# Side-chain substitutions in a nanobody against a DUF971 domain-containing protein

A phenylalanine presents its aromatic ring from a strand of the target, a DUF971 domain-containing protein from Trinickia. Nearby lie two arginines, an aspartate and strand edges open to hydrogen bonding. The binder is a 125-residue nanobody that meets this surface with its three variable loops (CDR1 to CDR3) and part of its framework.

Target sequence: METPQRIALNRTVRTLTVHWQDGRVDEFSDSTLRANCPCSACRRIRLQGGTIAIADEVAVFGIQPMGYGIQLVFSDGHSQGIYPWVYLDALAPRALVLQT

Starting binder: QVQLQESGGGLVQPGGSLRLSCAASGLVSSIYGMGWFRQAPGKEREFVAMIDKSGGSTDYADSVKGRFTISRDNGKNTVYLQMDSLKPEDTAVYYCAAALDEYVEIFPGSSSISWGQGTQVTVSS

Modelled complex:
């Protein structure tokens, strides 16, 4: 999986958009990203059959680069998640629709 | 192009208090929100508190709720972190952070957050 060309953060509508090198564009709602945070605590909750409580107005405060992906800092104070590019590709709405 | 300058760190005994300050300069009209993060040795940087550009919305990490208060000076582009009832586990380098713009496009190697240089807080008897 290649590194994206660029990433857009729109705090007004609470979306994060990945523009891939091949021209694909995947838009994620901030709440979807928060619900699918891959940190160990969030992953453990989902593996135990639970769900992560997400405020309706959760937003991405900011993005930190990690080379192989990005760290997302959320407005609810959660910042433990690092999202690898392969994870974002797998999480894309088109991929989720096909798998479910 | 926002510059952040932290101050107020130091050594304090358990149960004590410190007040951190972070002054923003440069293109301050681009600031969407400001916050504080901390990093203890050998640990990842973690969120502490944030406040939006209006000062009306704040949020805190669970570990500091009720002990820490974030506030801002309306006229000076400065945020404060009042830290009360300090514990040894609060020992860390504290970083001021500013999130820029309501809409931003970045390259993957870039950050949408402007960081200060950090100020050391040590809670030790």
């Amino acid at each position: 999986m290649e590194t994206p060309q660029r990433i857009a953060l729109n705090r007004t509508v609470r979306t994060l958009t990945v523009h891939w090198q091949d021209g694909r564009v995947d838009e994620f709602s901030d709440s979807t990203l928060r619900a699918n945070c891959p940190c160990s605590a969030c992953r453990r909750i989902r593996l135990q059959g639970g769900t992560i409580a997400i405020a309706d107005e959760v937003a991405v405060f900011g993005i930190q680069p990690m080379g192989y992906g990005i760290q997302l800092v959320f407005s609810d104070g959660h910042s433990q998640g690092i999202y690898p590019w392969v994870y974002l590709d797998a999480l894309a709405p088109r991929a989720l629709v096909l798998q479910t | 192009q926002v510059q952040l300058q932290e101050s107020g760190g130091g050594l304090v005994q358990p149960g004590g208090s410190l007040r951190l300050s972070c002054a923003a300069s440069g293109l301050v009209s681009s600031i969407y929100g400001m916050g504080w993060f901390r990093q203890a040795p050998g640990k990842e940087r973690e969120f502490v508190a944030m406040i939006d550009k209006s000062g009306g919305s704040t949020d805190y990490a669970d570990s500091v709720k009720g002990r820490f208060t974030i506030s801002r000076d309306n006229g000076k582009n400065t945020v404060y972190l009042q830290m009360d009832s300090l514990k040894p586990e609060d020992t860390a380098v504290y970083y001021c952070a500013a999130a820029l713009d309501e809409y931003v496009e970045i390259f993957p190697g870039s950050s949408s957050i402007s960081w200060g240089q950090g100020t050391q807080v040590t809670v030790s008897s």

All structures here are computed, and every binding outcome is a prediction drawn from them rather than a measurement. Numbering is sequential along each chain, with no antibody scheme. Substitutions are always in the binder, and each mutant is made from the best design so far.

1. The Asp59 to His mutant is predicted to engage the target more strongly than the starting design. In CDR2, the aspartate lies against the target's Asp76. Histidine keeps that contact, touches the target's Ser75 and hydrogen-bonds to its backbone. The new bond and relief of repulsion between two acids may both help. His59 is carried forward.

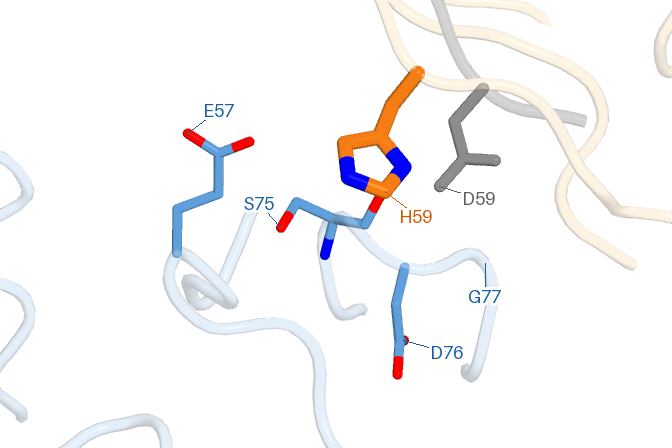
Binder Asp59 (gray) to His (orange), with target Glu57, Ser75, Asp76 and Gly77 in blue. The close-ups each come from a single predicted structure, whose polar contacts are dashed; the text counts only contacts that most of the models share.

2. Once His59 to Asn is introduced, the modeled interaction stays about the same. Asparagine also bonds to the backbone of the target's Ser75 and rests against its Asp76, suggesting that a neutral hydrogen-bond donor suffices, with or without a ring. His59 stays.

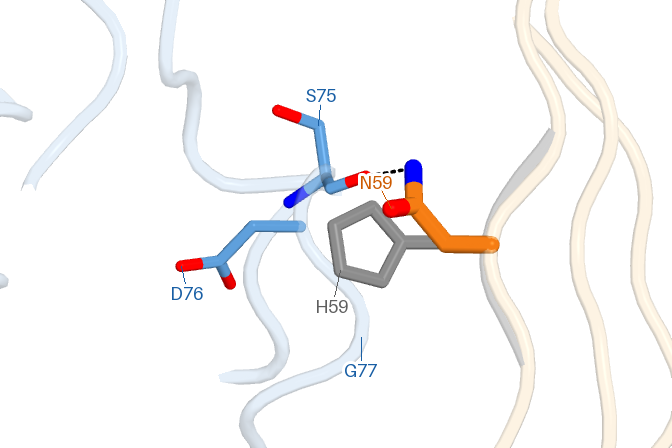
Binder His59 to Asn, with the old binder overlaid on the new pose, beside target Ser75, Asp76 and Gly77.

3. For Glu105 to Trp with Ser112 to Thr, the predicted outcome is a large loss of affinity. Both lie in CDR3. Tryptophan lies against the target's Arg6, Ala8 and His19 but cannot replace glutamate's salt bridge to that arginine. Threonine preserves the hydrogen bonds to the target's Ile63. The missing salt bridge is the likelier cause, though neither substitution is tested alone.

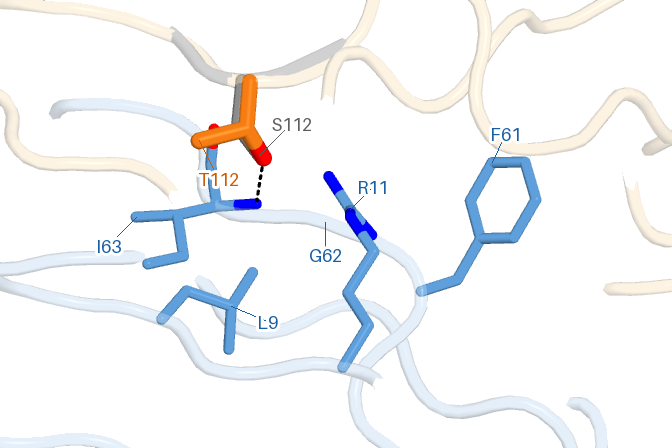
Binder Ser112 to Thr, near target Leu9, Arg11 and Ile63.

4. When Ala98 to Pro is applied, predicted binding weakens greatly. This CDR3 alanine only grazes the target's Phe61, and the mutant yields no reliable model of the complex. Proline restricts the backbone and lacks an amide hydrogen, so it may distort the base of the loop.

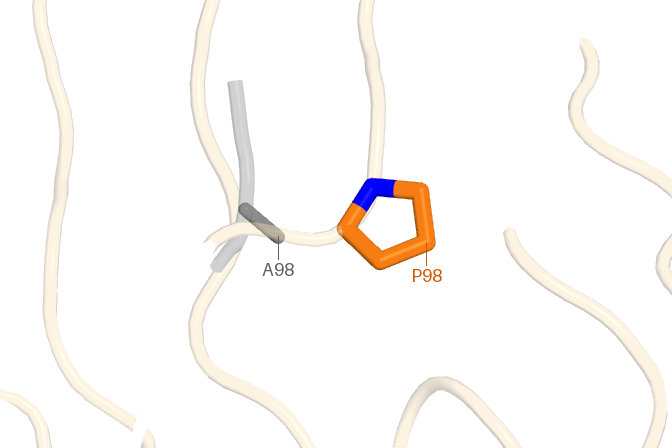
Binder Ala98 to Pro, with no target residue close enough to draw.

5. Given Asp101 to Leu and Ile113 to Phe, the mutant is expected to roughly equal the best design so far. CDR3 position 101 bonds to the target's Arg11 through its backbone, which leucine can do too. Phe113 keeps isoleucine's contacts with the target's Gly62, Gln64 and Val73 but loses Phe61, which the binder's Tyr32 now touches. Neither substitution is kept.

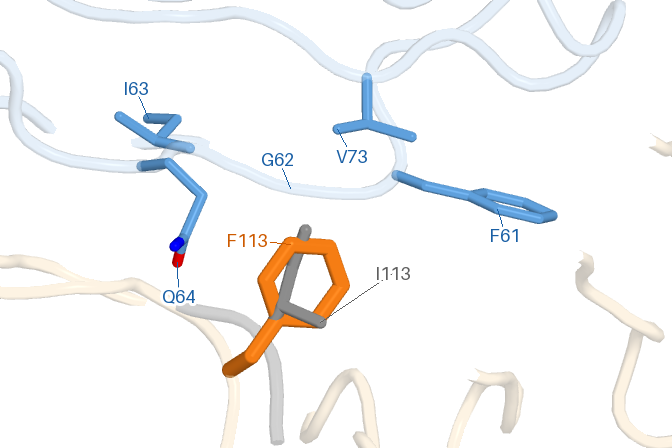
Binder Ile113 to Phe, near target Phe61, Gly62, Gln64 and Val73.

6. With Pro108 to Tyr, Gly109 to Ala and Ser111 to Gly, predicted affinity is diminished. In CDR3, proline fits against the target's Thr3, Pro4 and Trp85, whereas tyrosine reaches only the first. Glycine gives up serine's hydrogen bonds to the target's Ile63 and Gln64, while position 109 remains peripheral. Either set of lost contacts could account for the decline.

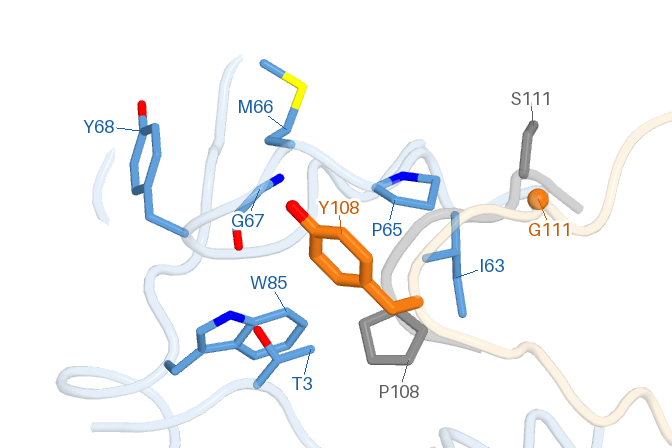
Binder Pro108 to Tyr and Ser111 to Gly, near target Thr3, Ile63, Pro65 and Trp85.

7. The mutant combining Phe107 to Leu, Ser111 to Gly and Ile113 to Glu is predicted to engage the target far less strongly. No dependable bound structure emerges. Phe107 makes little contact to begin with, so the more plausible causes are the loss of serine's hydroxyl and a charge placed against the target's nonpolar Phe61 and Val73.

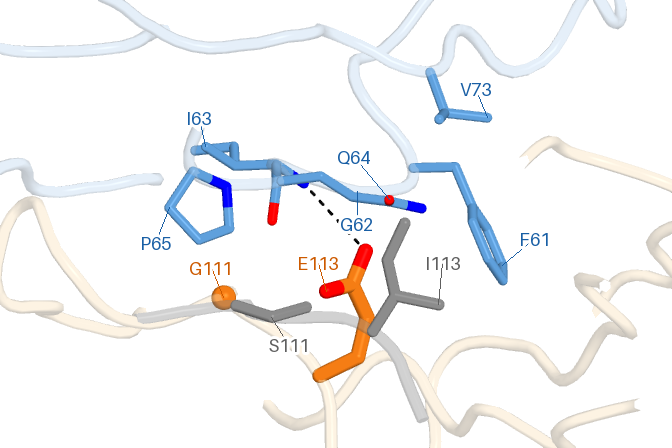
Binder Ile113 to Glu and Ser111 to Gly, near target Phe61, Ile63, Gln64 and Val73.

8. Once Ile106 to Phe is introduced, the modeled interaction weakens. This CDR3 residue still pairs its backbone with the target's Ile7 and touches its Ile63, and the ring adds packing against Ile7. However, the binder's Val104 loses its packing against the target's Leu9, suggesting that the extra bulk disturbs the neighboring fit.

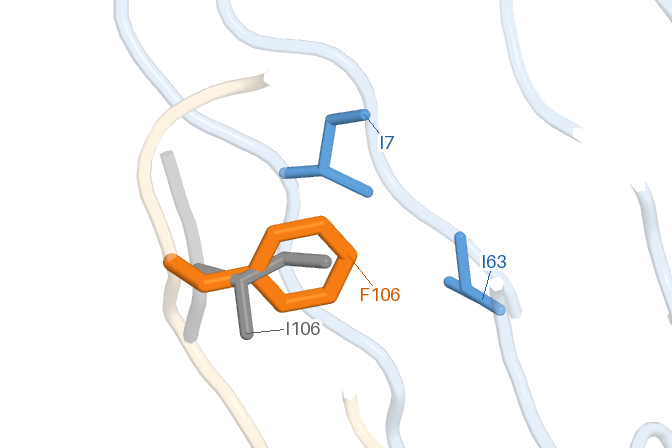
Binder Ile106 to Phe, beside target Ile7 and Ile63.

9. For Tyr32 to Asp, Ser112 to Ala and Ile113 to Leu, the prediction is a large loss of affinity. The binder can no longer be placed with confidence. Beforehand, Tyr32 in CDR1 leans on the target's Arg11, Ser112 bonds to its Ile63, and Ile113 covers the patch around its Val73. An aromatic ring, a hydroxyl and a branching pattern change together, so their effects cannot be separated.

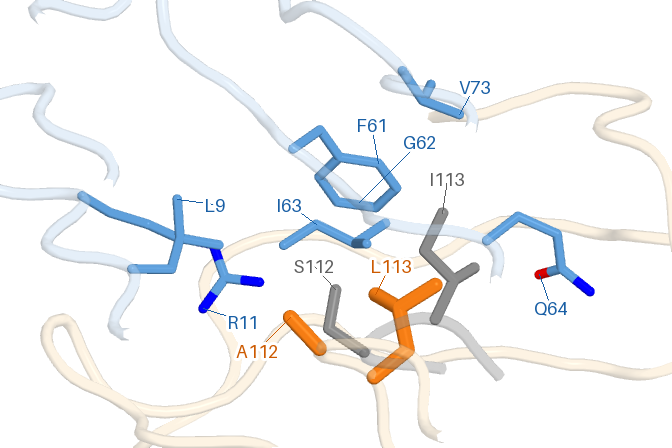
Binder Ile113 to Leu and Ser112 to Ala, near target Phe61, Ile63, Gln64 and Val73.

10. When Ser110 to Val is applied, predicted binding persists essentially unchanged. Either side chain at this CDR3 position merely brushes the target's Ile63 and Pro65, so the added nonpolar surface probably has little to bury against. Ser110 stays.

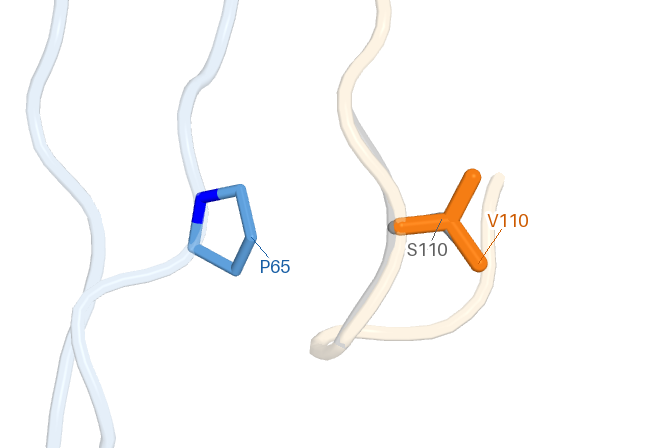
Binder Ser110 to Val, beside target Pro65.

11. Given Asp52 to Asn and Asp101 to Gly, the mutant is expected to surpass the best design so far. Position 52 in CDR2 has no stable target contact before or after, and position 101 keeps its backbone bond to the target's Arg11. The contacts therefore do not explain the gain, although reduced negative charge or greater backbone freedom might. Both substitutions are carried forward.

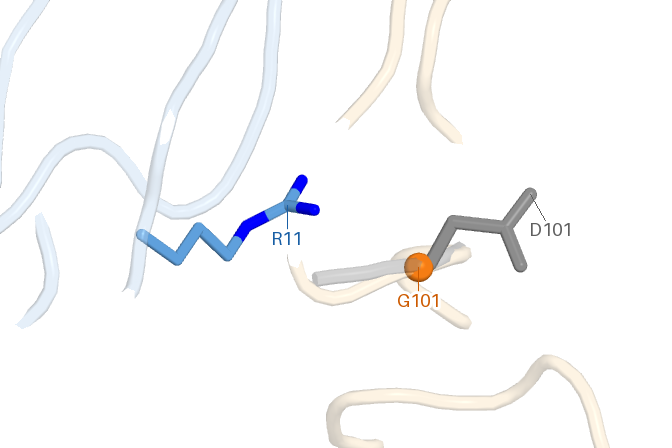
Binder Asp101 to Gly, beside target Arg11.

12. With Gly35 to Ala, Met50 to Ile and Ser57 to Gly, predicted affinity improves. In CDR1, alanine's methyl group meets the target's Phe61, which glycine scarcely reaches. In CDR2, isoleucine keeps methionine's contacts with the target's Phe61 and Ser75, and position 57 still makes no lasting contact. The binder's Asn52 also gains a hydrogen bond to that serine's backbone. A snugger fit around the ring is plausible, though no single substitution can be credited. All three are carried forward.

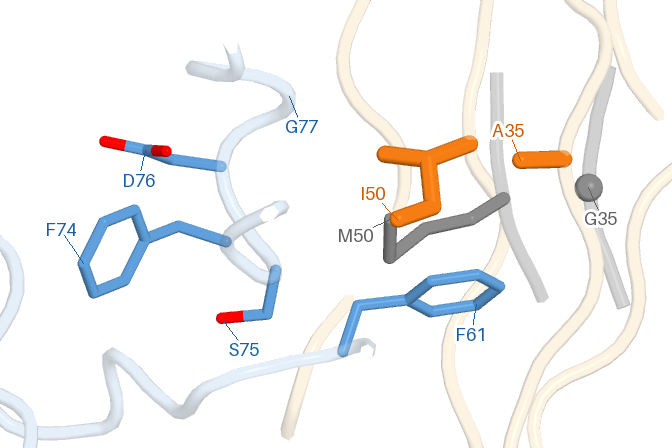
Binder Met50 to Ile and Gly35 to Ala, near target Phe61, Ser75 and Asp76.

13. The mutant bearing Tyr32 to Phe, Lys53 to Trp and Ile106 to Val is predicted to engage the target about as strongly as the best design so far. Phe32 holds the target's Arg11 but loses its Phe61. Val106 keeps the backbone pairing but no longer reaches the target's Ile63, and position 53 in CDR2 forms no consistent contact. These trims appear tolerable in combination, and none is kept.

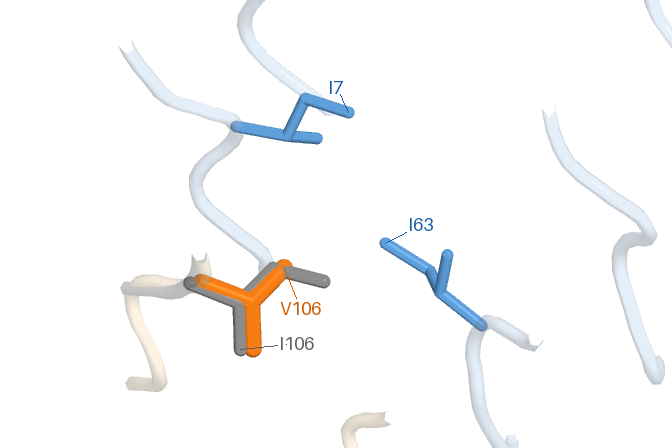
Binder Ile106 to Val, beside target Ile7 and Ile63.

14. Once Tyr32 to Phe, Asn52 to Tyr and Ser111 to Asp are introduced, the modeled interaction weakens sharply. Tyr52 touches the target's Ser75 without asparagine's hydrogen bond, and Asp111 loses the bonds to the target's Ile63 and Gln64. Unlike a hydroxyl, a carboxylate cannot donate a hydrogen bond to a backbone carbonyl. Since Phe32 is tolerated in mutant 13, positions 52 and 111 are the likelier causes.

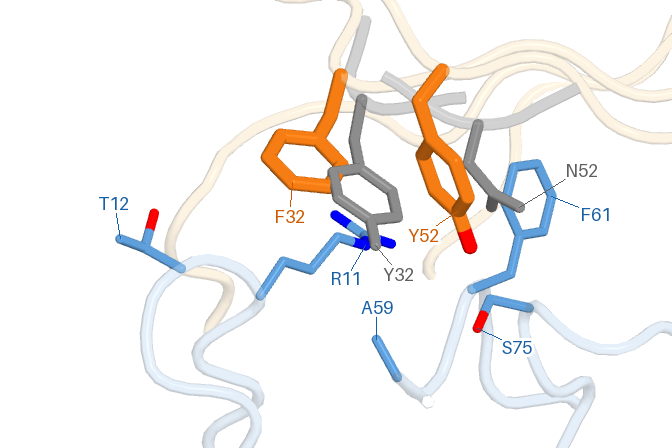
Binder Tyr32 to Phe and Asn52 to Tyr, near target Arg11, Phe61 and Ser75.

15. For Gly33 to Asn, the predicted outcome is a loss of affinity. The new CDR1 side chain presses against the target's Phe61, but the binder's Asn52 loses its bond to the target's Ser75. Filling this space may displace the adjacent loop, so an added contact need not be a net gain.

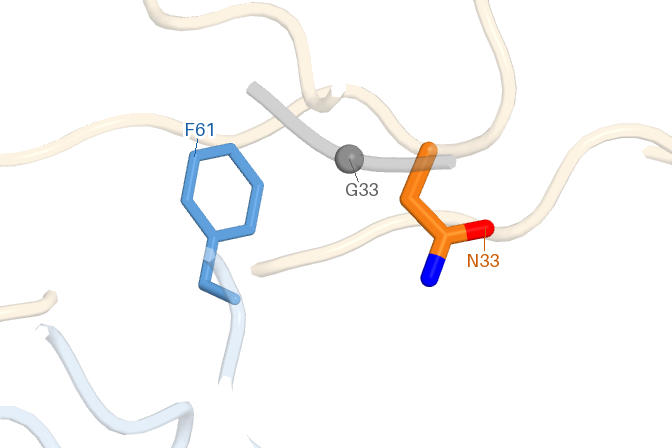
Binder Gly33 to Asn, beside target Phe61.

16. When His59 to Asp, Ala99 to Pro and Ile113 to Val are applied, binding is expected to weaken greatly. Modeling gives no trustworthy complex. The substitutions return an acid beside the target's Asp76, constrain CDR3 where it meets the target's Phe61, and shorten a well-packed side chain. Mutant 1 argues against Asp59, but the share of each substitution is unknown.

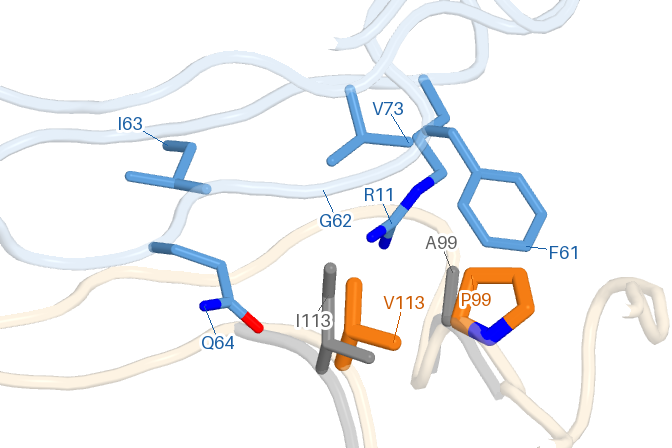
Binder Ile113 to Val and Ala99 to Pro, near target Arg11, Phe61, Gln64 and Val73.

The best design overall is mutant 12, which carries Ala35, Ile50, Asn52, Gly57, His59 and Gly101. It is predicted to bind far better than the starting design, and its interface is modeled with moderate confidence.

Final binder: QVQLQESGGGLVQPGGSLRLSCAASGLVSSIYGMAWFRQAPGKEREFVAIINKSGGGTHYADSVKGRFTISRDNGKNTVYLQMDSLKPEDTAVYYCAAALGEYVEIFPGSSSISWGQGTQVTVSS

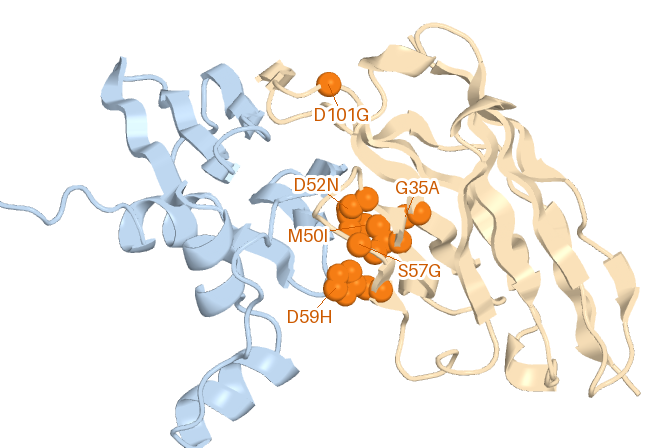
The final complex, with the target pale blue, the binder pale orange and side chains that differ from the start as orange spheres.

The predictions favor a binder whose CDR3 backbone pairs with the target's Ile7, Leu9, Arg11 and Ile63. Along that loop, they favor glutamate at 105 for the target's Arg6, a compact aliphatic residue at 106, proline at 108, small hydroxyl side chains at 111 and 112, and a hydrophobic residue at 113. Around the target's Phe61, the preferred design offers an aromatic ring at 32, alanines at 35 and 99, and isoleucine at 50. Near the target's Ser75 and Asp76, neutral polar residues suit binder positions 52 and 59.

The predictions disfavor acids at binder positions 59, 111 and 113, proline at 98 or 99, and added bulk at 33 or 106. Of all these preferences, only those at 33, 59, 98 and 106 rest on single substitutions; the others are inferred from combined mutants and modeled contacts.